The target was an AprI/Inh family metalloprotease inhibitor from Roseibium album.

Target sequence: MERGIPGEWNLKATDSVLSCRVKVSGKKQDREGRATGFGCIGLDNFLMVERWKREKGRVEFFRFADDRPVARVYRVSRDEFQGELLPSGREIVLKVAIRTR

Starting nanobody, numbered sequentially along the chain: EVQLVESGGGQVETGGSLRLSCQASGSTSSIYRDAWFRQRPGKEREFVATILKADGSTTYGSSVKGRFTISRDNAKSTVYLQMNSLKPEDTAVYYCYAGTDHSHSWGQGTQVTVSS

Co-folded model of the target and the binder:
Amino acid sequence: MERGIPGEWNLKATDSVLSCRVKVSGKKQDREGRATGFGCIGLDNFLMVERWKREKGRVEFFRFADDRPVARVYRVSRDEFQGELLPSGREIVLKVAIRTR
Amino acid sequence: EVQLVESGGGQVETGGSLRLSCQASGSTSSIYRDAWFRQRPGKEREFVATILKADGSTTYGSSVKGRFTISRDNAKSTVYLQMNSLKPEDTAVYYCYAGTDHSHSWGQGTQVTVSS
């Protein structure tokens, strides 16, 4: 069964070493919910990420109550999305995060 | 799911005060953030104030900082916006907002009109 977007992800900008942890809240079947970034400084407007929405194969991320997306990504495998920060166009990858105890 | 109903809008003279209320119902324990936005005539909806449930911290839009105060009564599931020193440019429809893990809800809005 294909993994939904809810879960924890490592977001990395492919043009640098900058990365952060993103928690996407909700259940597999949800089409929207809360997104929380941890350590997302330097990732453009994604620093202020708070919401996510999906429509078919596209997932977009948003700031608090702003309908202009700050990132747009598409699934490329069970554990990976690829896309860009917006409006800059900086390429990003989301890979499933491995929890550390 | 959360439903939001605003009240307390009306007409007031420049320099006056109003207190808006936003009553939440439904799954109100899941709310992590409450906020107020406004839409002035001919303009896009803009941020006014927000309060986080976790620590009660607040943030204000630059045009209202020092004049408006957001607060929350958890027992009543109600969010307030105290508006002081009102100006004609504060005339707008004011919307309350609540964010949860599964949705983000908006009220239908309440009109505030500040006469000169």

All structures and binding outcomes here were predicted from modelled interfaces, and none was measured.

The first variant combined Y32F and D55E in the binder. Y32, in CDR1, lay against target R34 and E50 and hydrogen-bonded to the latter, while D55, in CDR2, had no steady partner. The variant ranked worse, leaving the starting design as the incumbent. It could not be placed reliably on the target, and neither substitution could be blamed alone.

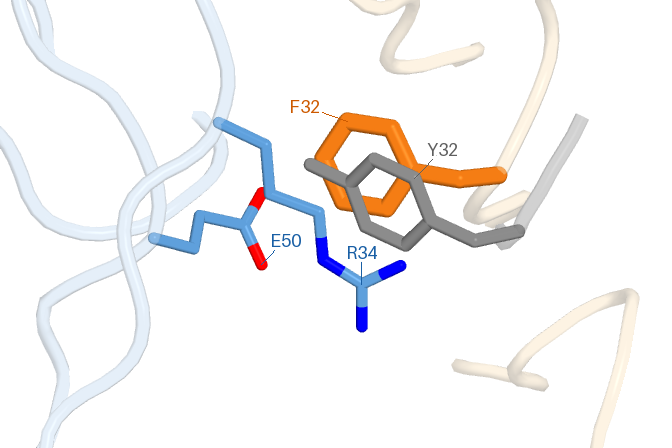
Y32F beside target R34 and E50, with the old side chain gray, the new one orange and target residues blue. Here and below, any dashes link polar atoms that lie close in one sampled model; some don't hold up in repeat predictions, and the text doesn't count them.

Y97M replaced a CDR3 tyrosine that rested on target F64 and A65. Computed binding went down, and the binding mode became uncertain. A flexible methionine may have covered this nonpolar patch less well than tyrosine.

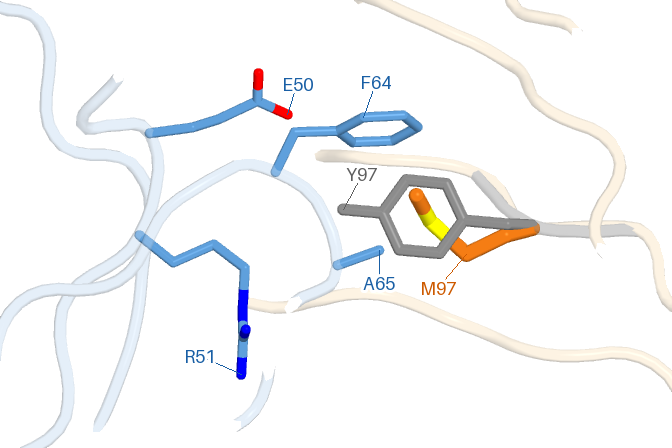
Y97M overlaid on the earlier pose, with target E50, R51, F64 and A65.

G99S and H104K altered CDR3, where G99 had no steady contact and H104 leaned on and hydrogen-bonded to target R51. The pair ranked better and became the incumbent. In a shifted pose, S99 grazed target E50, while K104 met target A65, hydrogen-bonded to its backbone and formed a salt bridge with target D67. Binder F37 gained target M48, and binder F47 gained target L47 and M48, as contacts with target S25 and G26 lapsed. The charge pair and added nonpolar packing plausibly helped, though the substitutions were not separated here.

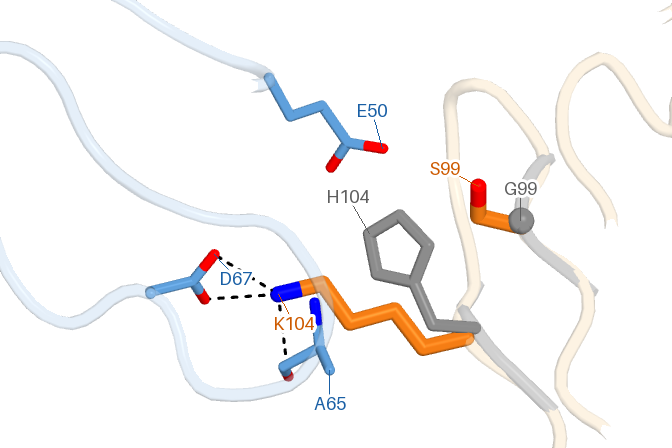
H104K and G99S near target E50, A65 and D67, with the old binder overlaid on the new pose.

L52G removed a CDR2 side chain that brushed target T36, and Y97F took the hydroxyl from the ring on target F64 and A65. By the model, this variant was far less likely to bind. No dependable pose emerged to show whether a looser loop or the missing hydroxyl mattered.

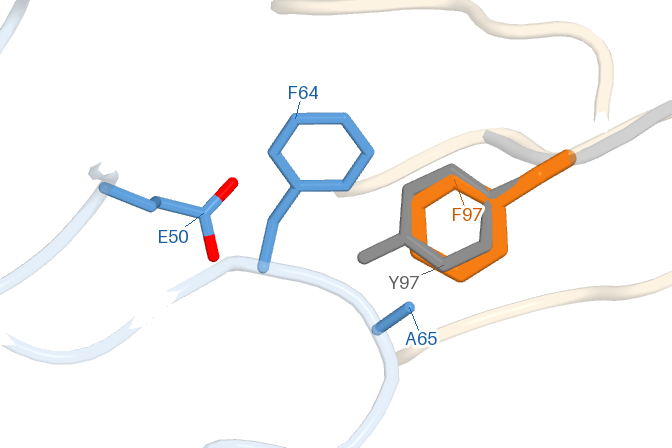
Y97F overlaid on the earlier pose, with target E50, F64 and A65.

T50L and D55F enlarged two CDR2 residues, the first seated against target F64 and the second just reaching target F38. The variant ranked far worse and had no clear placement. Leucine may have fitted poorly beside target F64, but D55F could also have been responsible.

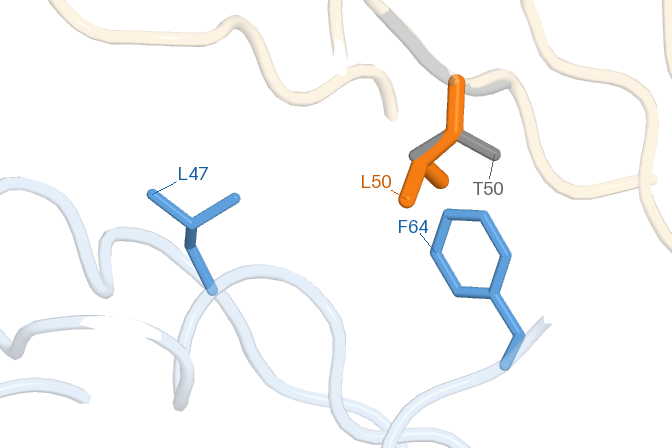
T50L overlaid on the earlier pose, with target L47 and F64.

H102G removed a CDR3 side chain that by then had no steady partner. It was predicted to be harmless but no real gain, and was not kept. Glycine made no steady contact either, suggesting that the histidine contributed little.

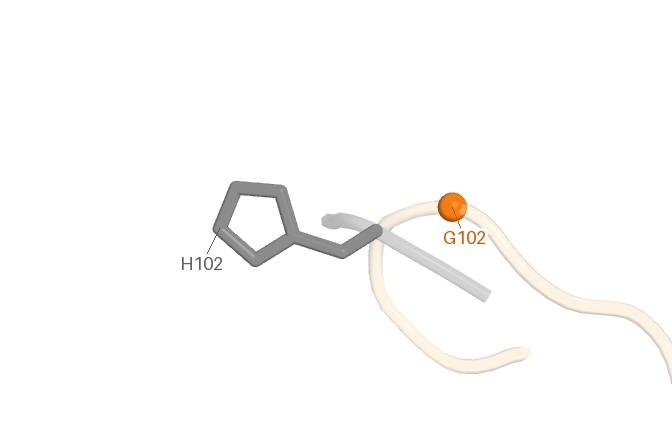
H102G, with no target residue near enough to draw.

T50A and T59S trimmed CDR2 threonines that touched target F64 and L47, respectively. Computed binding fell steeply, and the model gave no trustworthy pose. The smaller side chains may have left gaps against these nonpolar residues, although their effects were not separated.

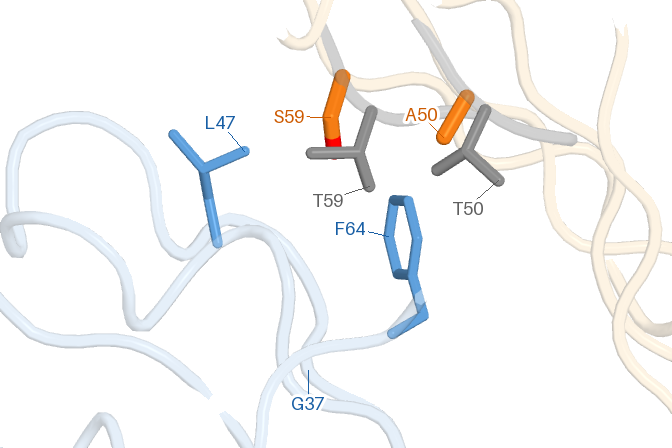
T59S and T50A with target G37, L47 and F64.

Y32E and Y97K put charges in place of the rings lying on target R34 and E50 and on target F64 and A65, respectively. The pair was predicted to be very harmful. With the pose unresolved, the cause could only be inferred: glutamate might repel target E50, and lysine might suit the nonpolar patch poorly.

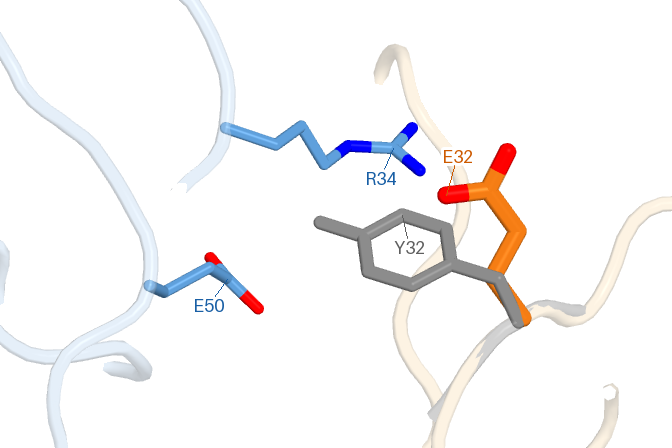
Y32E overlaid on the earlier pose, with target R34 and E50.

T59L placed a larger, more hydrophobic residue where threonine met target L47. It ranked worse. Leucine reached target L47 and M48, but the pose shifted. Binder R33 gained target M48 and a hydrogen bond to the backbone of target L47, which binder L52 also touched. Meanwhile, target E50 lost its salt bridge with binder R33 and its packing with binder Y32, and binder F37 left target M48. The new contacts apparently did not repay those losses.

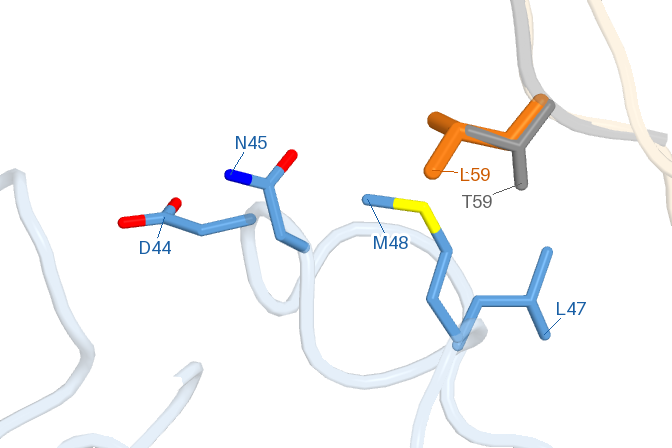
T59L near target D44, N45, L47 and M48, with the old binder overlaid on the new pose.

L52Y introduced a ring where leucine only skimmed target T36. The model made binding far less likely and found no convincing arrangement. So light a contact did not explain so large a loss.

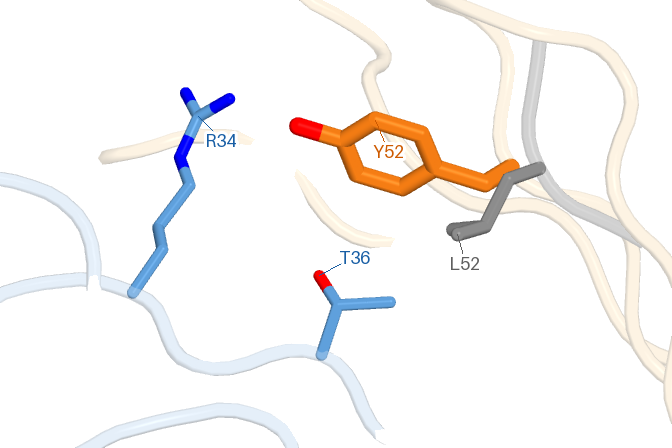
L52Y with target R34 and T36.

A35W and S99N enlarged a CDR1 alanine against target F64 and the serine at the edge of target E50. This variant ranked far below the incumbent and could not be positioned with confidence. Tryptophan may have filled the space that target F64 needed, though the asparagine could have contributed.

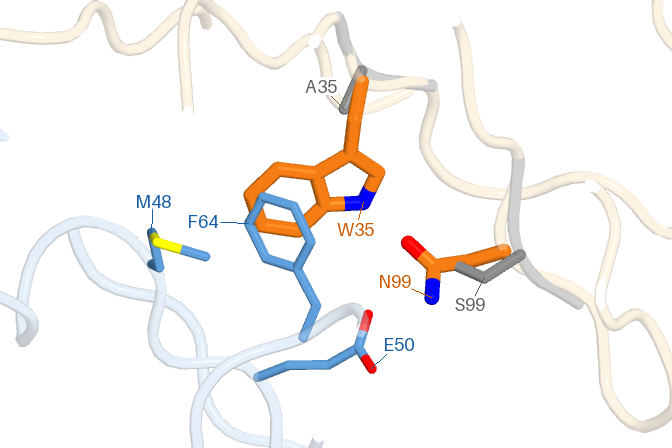
A35W and S99N overlaid on the earlier pose, with target M48, E50 and F64.

Y32D replaced the ring on target R34 and E50, while K104H withdrew the lysine engaging target A65 and D67. Computed binding declined. The binder adopted a different pose, in which D32 had no steady partner and H104 lay on target F38 and hydrogen-bonded to the backbone of target G37. Losing both ring and salt bridge probably undermined the earlier arrangement.

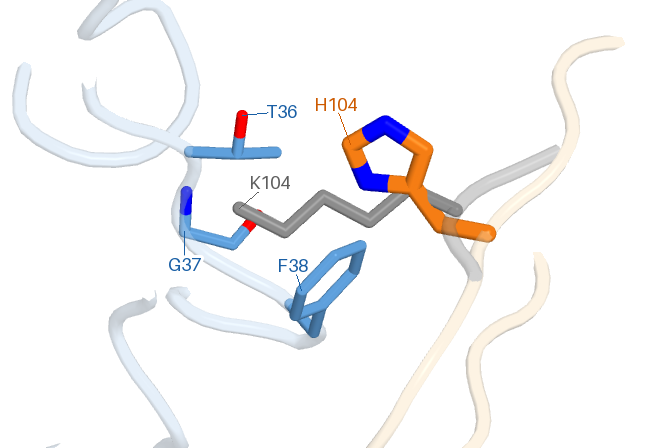
K104H near target T36, G37 and F38, with the old binder overlaid on the new pose.

D55E lengthened the acid that grazed target F38, and S103G changed a CDR3 residue without a steady contact. Together they were predicted to be helpful, and both entered the incumbent. Neither gained a contact, but binder S99 now hydrogen-bonded to target E50. Glycine may have let CDR3 settle, although the credit could not be divided.

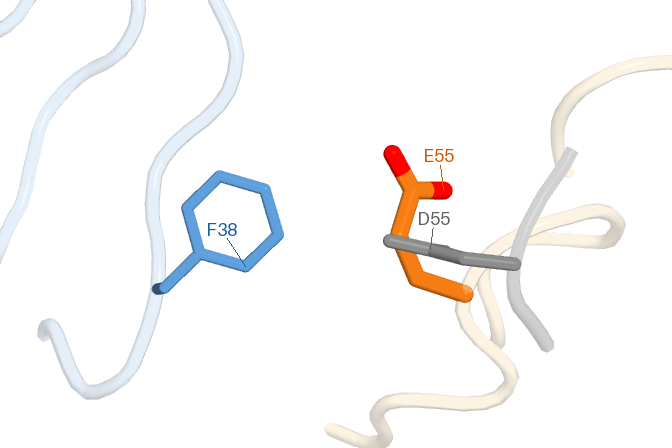
D55E beside target F38.

S99G removed the serine side chain bonded to target E50. The variant ranked worse. Glycine held no steady contact, which suggested that the small polar side chain had been useful.

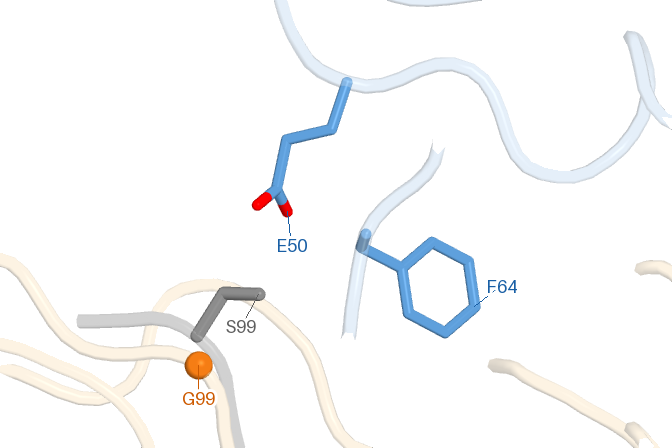
S99G with target E50 and F64.

Y32F, now alone, deleted the hydroxyl from the tyrosine that lay on target R34 and E50 and hydrogen-bonded to E50. Computed binding went up, and this variant became the incumbent. Phenylalanine kept both packing contacts without the hydrogen bond, perhaps dispensable because binder R33 and S99 already served target E50. Y32F and D55E, unfavorable together in the starting design, were now both accepted, so their effect evidently depended on the surrounding sequence.

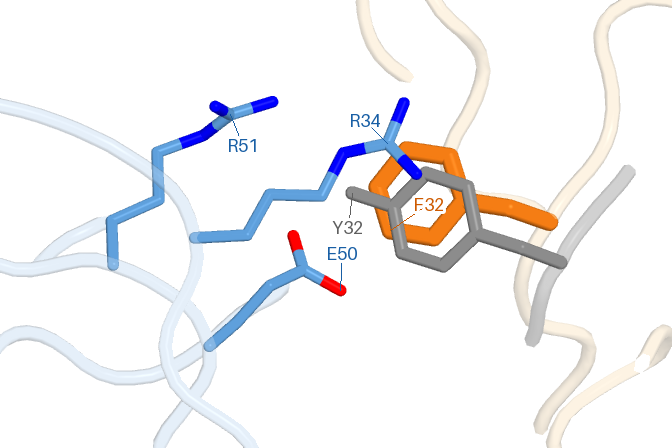
Y32F with target R34, E50 and R51.

F32Y restored the hydroxyl to the ring on target R34 and E50, and D101Y replaced the CDR3 aspartate salt-bridged to target R34. The pair ranked far worse. Y32 regained its hydrogen bond, but Y101 only brushed target R34, and binder R33 lost a hydrogen bond to the backbone of target V49. Since the hydroxyl alone had made a smaller difference, losing the salt bridge probably added much of the damage.

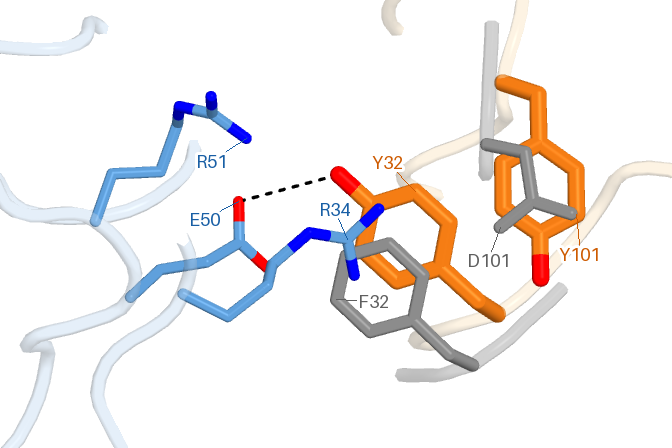
F32Y and D101Y with target R34, E50 and R51.

R33N shortened the CDR1 arginine that paired with target E50, bonded to the backbone of target V49 and lay against target F64. The substitution was predicted to be severely harmful, leaving no reliable pose. Asparagine presumably lacked the charge and reach for those roles.

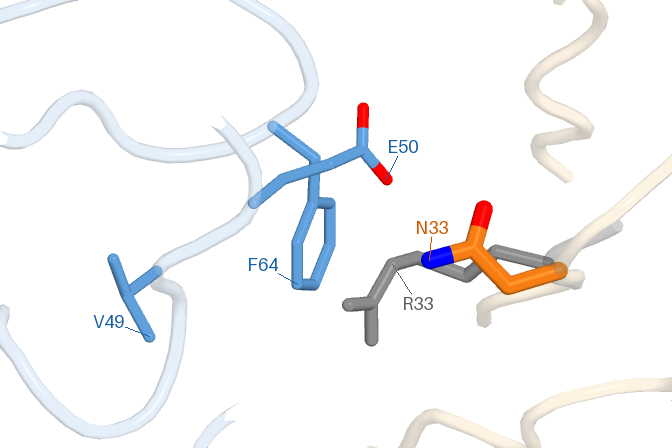
R33N overlaid on the earlier pose, with target V49, E50 and F64.

S99H put an imidazole in place of the hydroxyl bonded to target E50. Computed binding dropped sharply, and the placement became uncertain. Histidine can donate a hydrogen bond, but it was probably too bulky here.

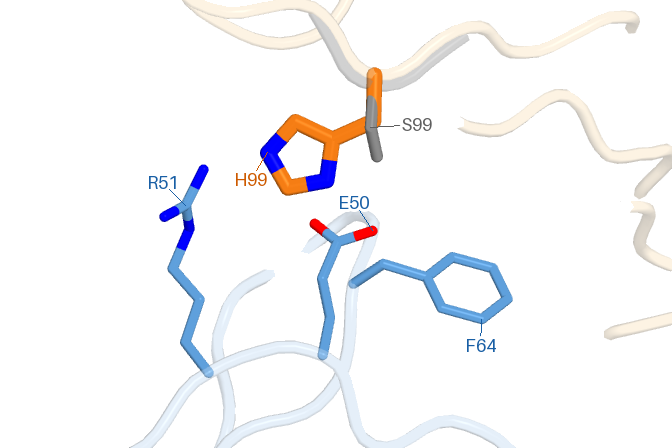
S99H overlaid on the earlier pose, with target E50, R51 and F64.

F32R and D101Y replaced the ring on target R34 and E50 and the aspartate paired with target R34. The variant was much less likely to bind, by the model, and no credible pose emerged. Adding positive charge near that target arginine while removing its acidic partner may have caused repulsion.

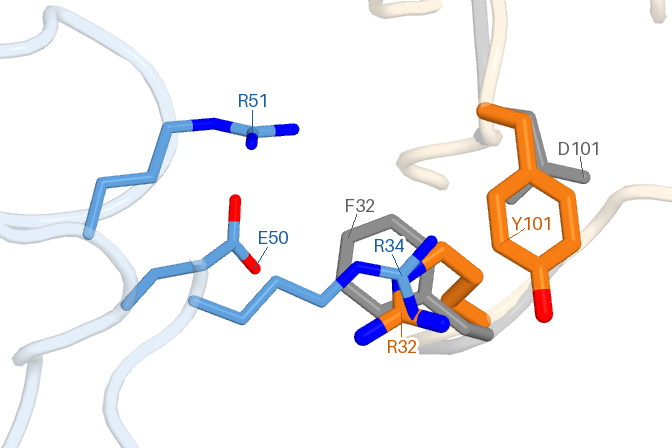
F32R and D101Y overlaid on the earlier pose, with target R34, E50 and R51.

The best design carried Y32F, D55E, G99S, S103G and H104K. It ranked far better than the start, with moderate confidence in its predicted interface.

Final sequence: EVQLVESGGGQVETGGSLRLSCQASGSTSSIFRDAWFRQRPGKEREFVATILKAEGSTTYGSSVKGRFTISRDNAKSTVYLQMNSLKPEDTAVYYCYASTDHGKSWGQGTQVTVSS

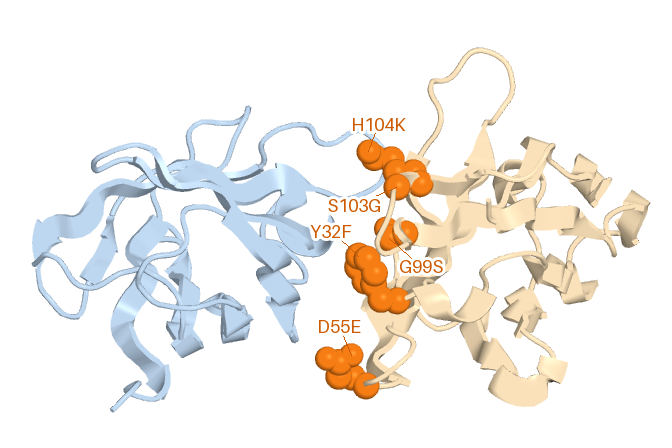
The final complex, with the target pale blue, the binder pale orange and side chains that differ from the start as orange spheres.

The predictions favored a binder that enclosed target F64 with R33, A35, F37, F47, T50 and Y97. Nonpolar packing extended from there to target A65 through binder F37, Y97 and W106, and to the target's L47 and M48 patch through binder F37, F47 and T59. Tyrosine was preferred at binder position 97 and threonine at 59. Alanine at 35 and threonine at 50 also seemed worth keeping, though they were changed only in pairs.

Around this core, the predictions favored complementary partners for the target's charges: arginine at binder position 33 and a small serine at 99 for target E50, aspartate at 101 for target R34, and lysine at 104 for target D67. Binder position 32 suited an aromatic ring, with phenylalanine preferred once CDR3 had changed. The changes to avoid, by the model, were added bulk at binder positions 35, 50, 52, 59 or 99, charges in place of the interface rings, and extra hydrophobic contact gained at the cost of a salt bridge.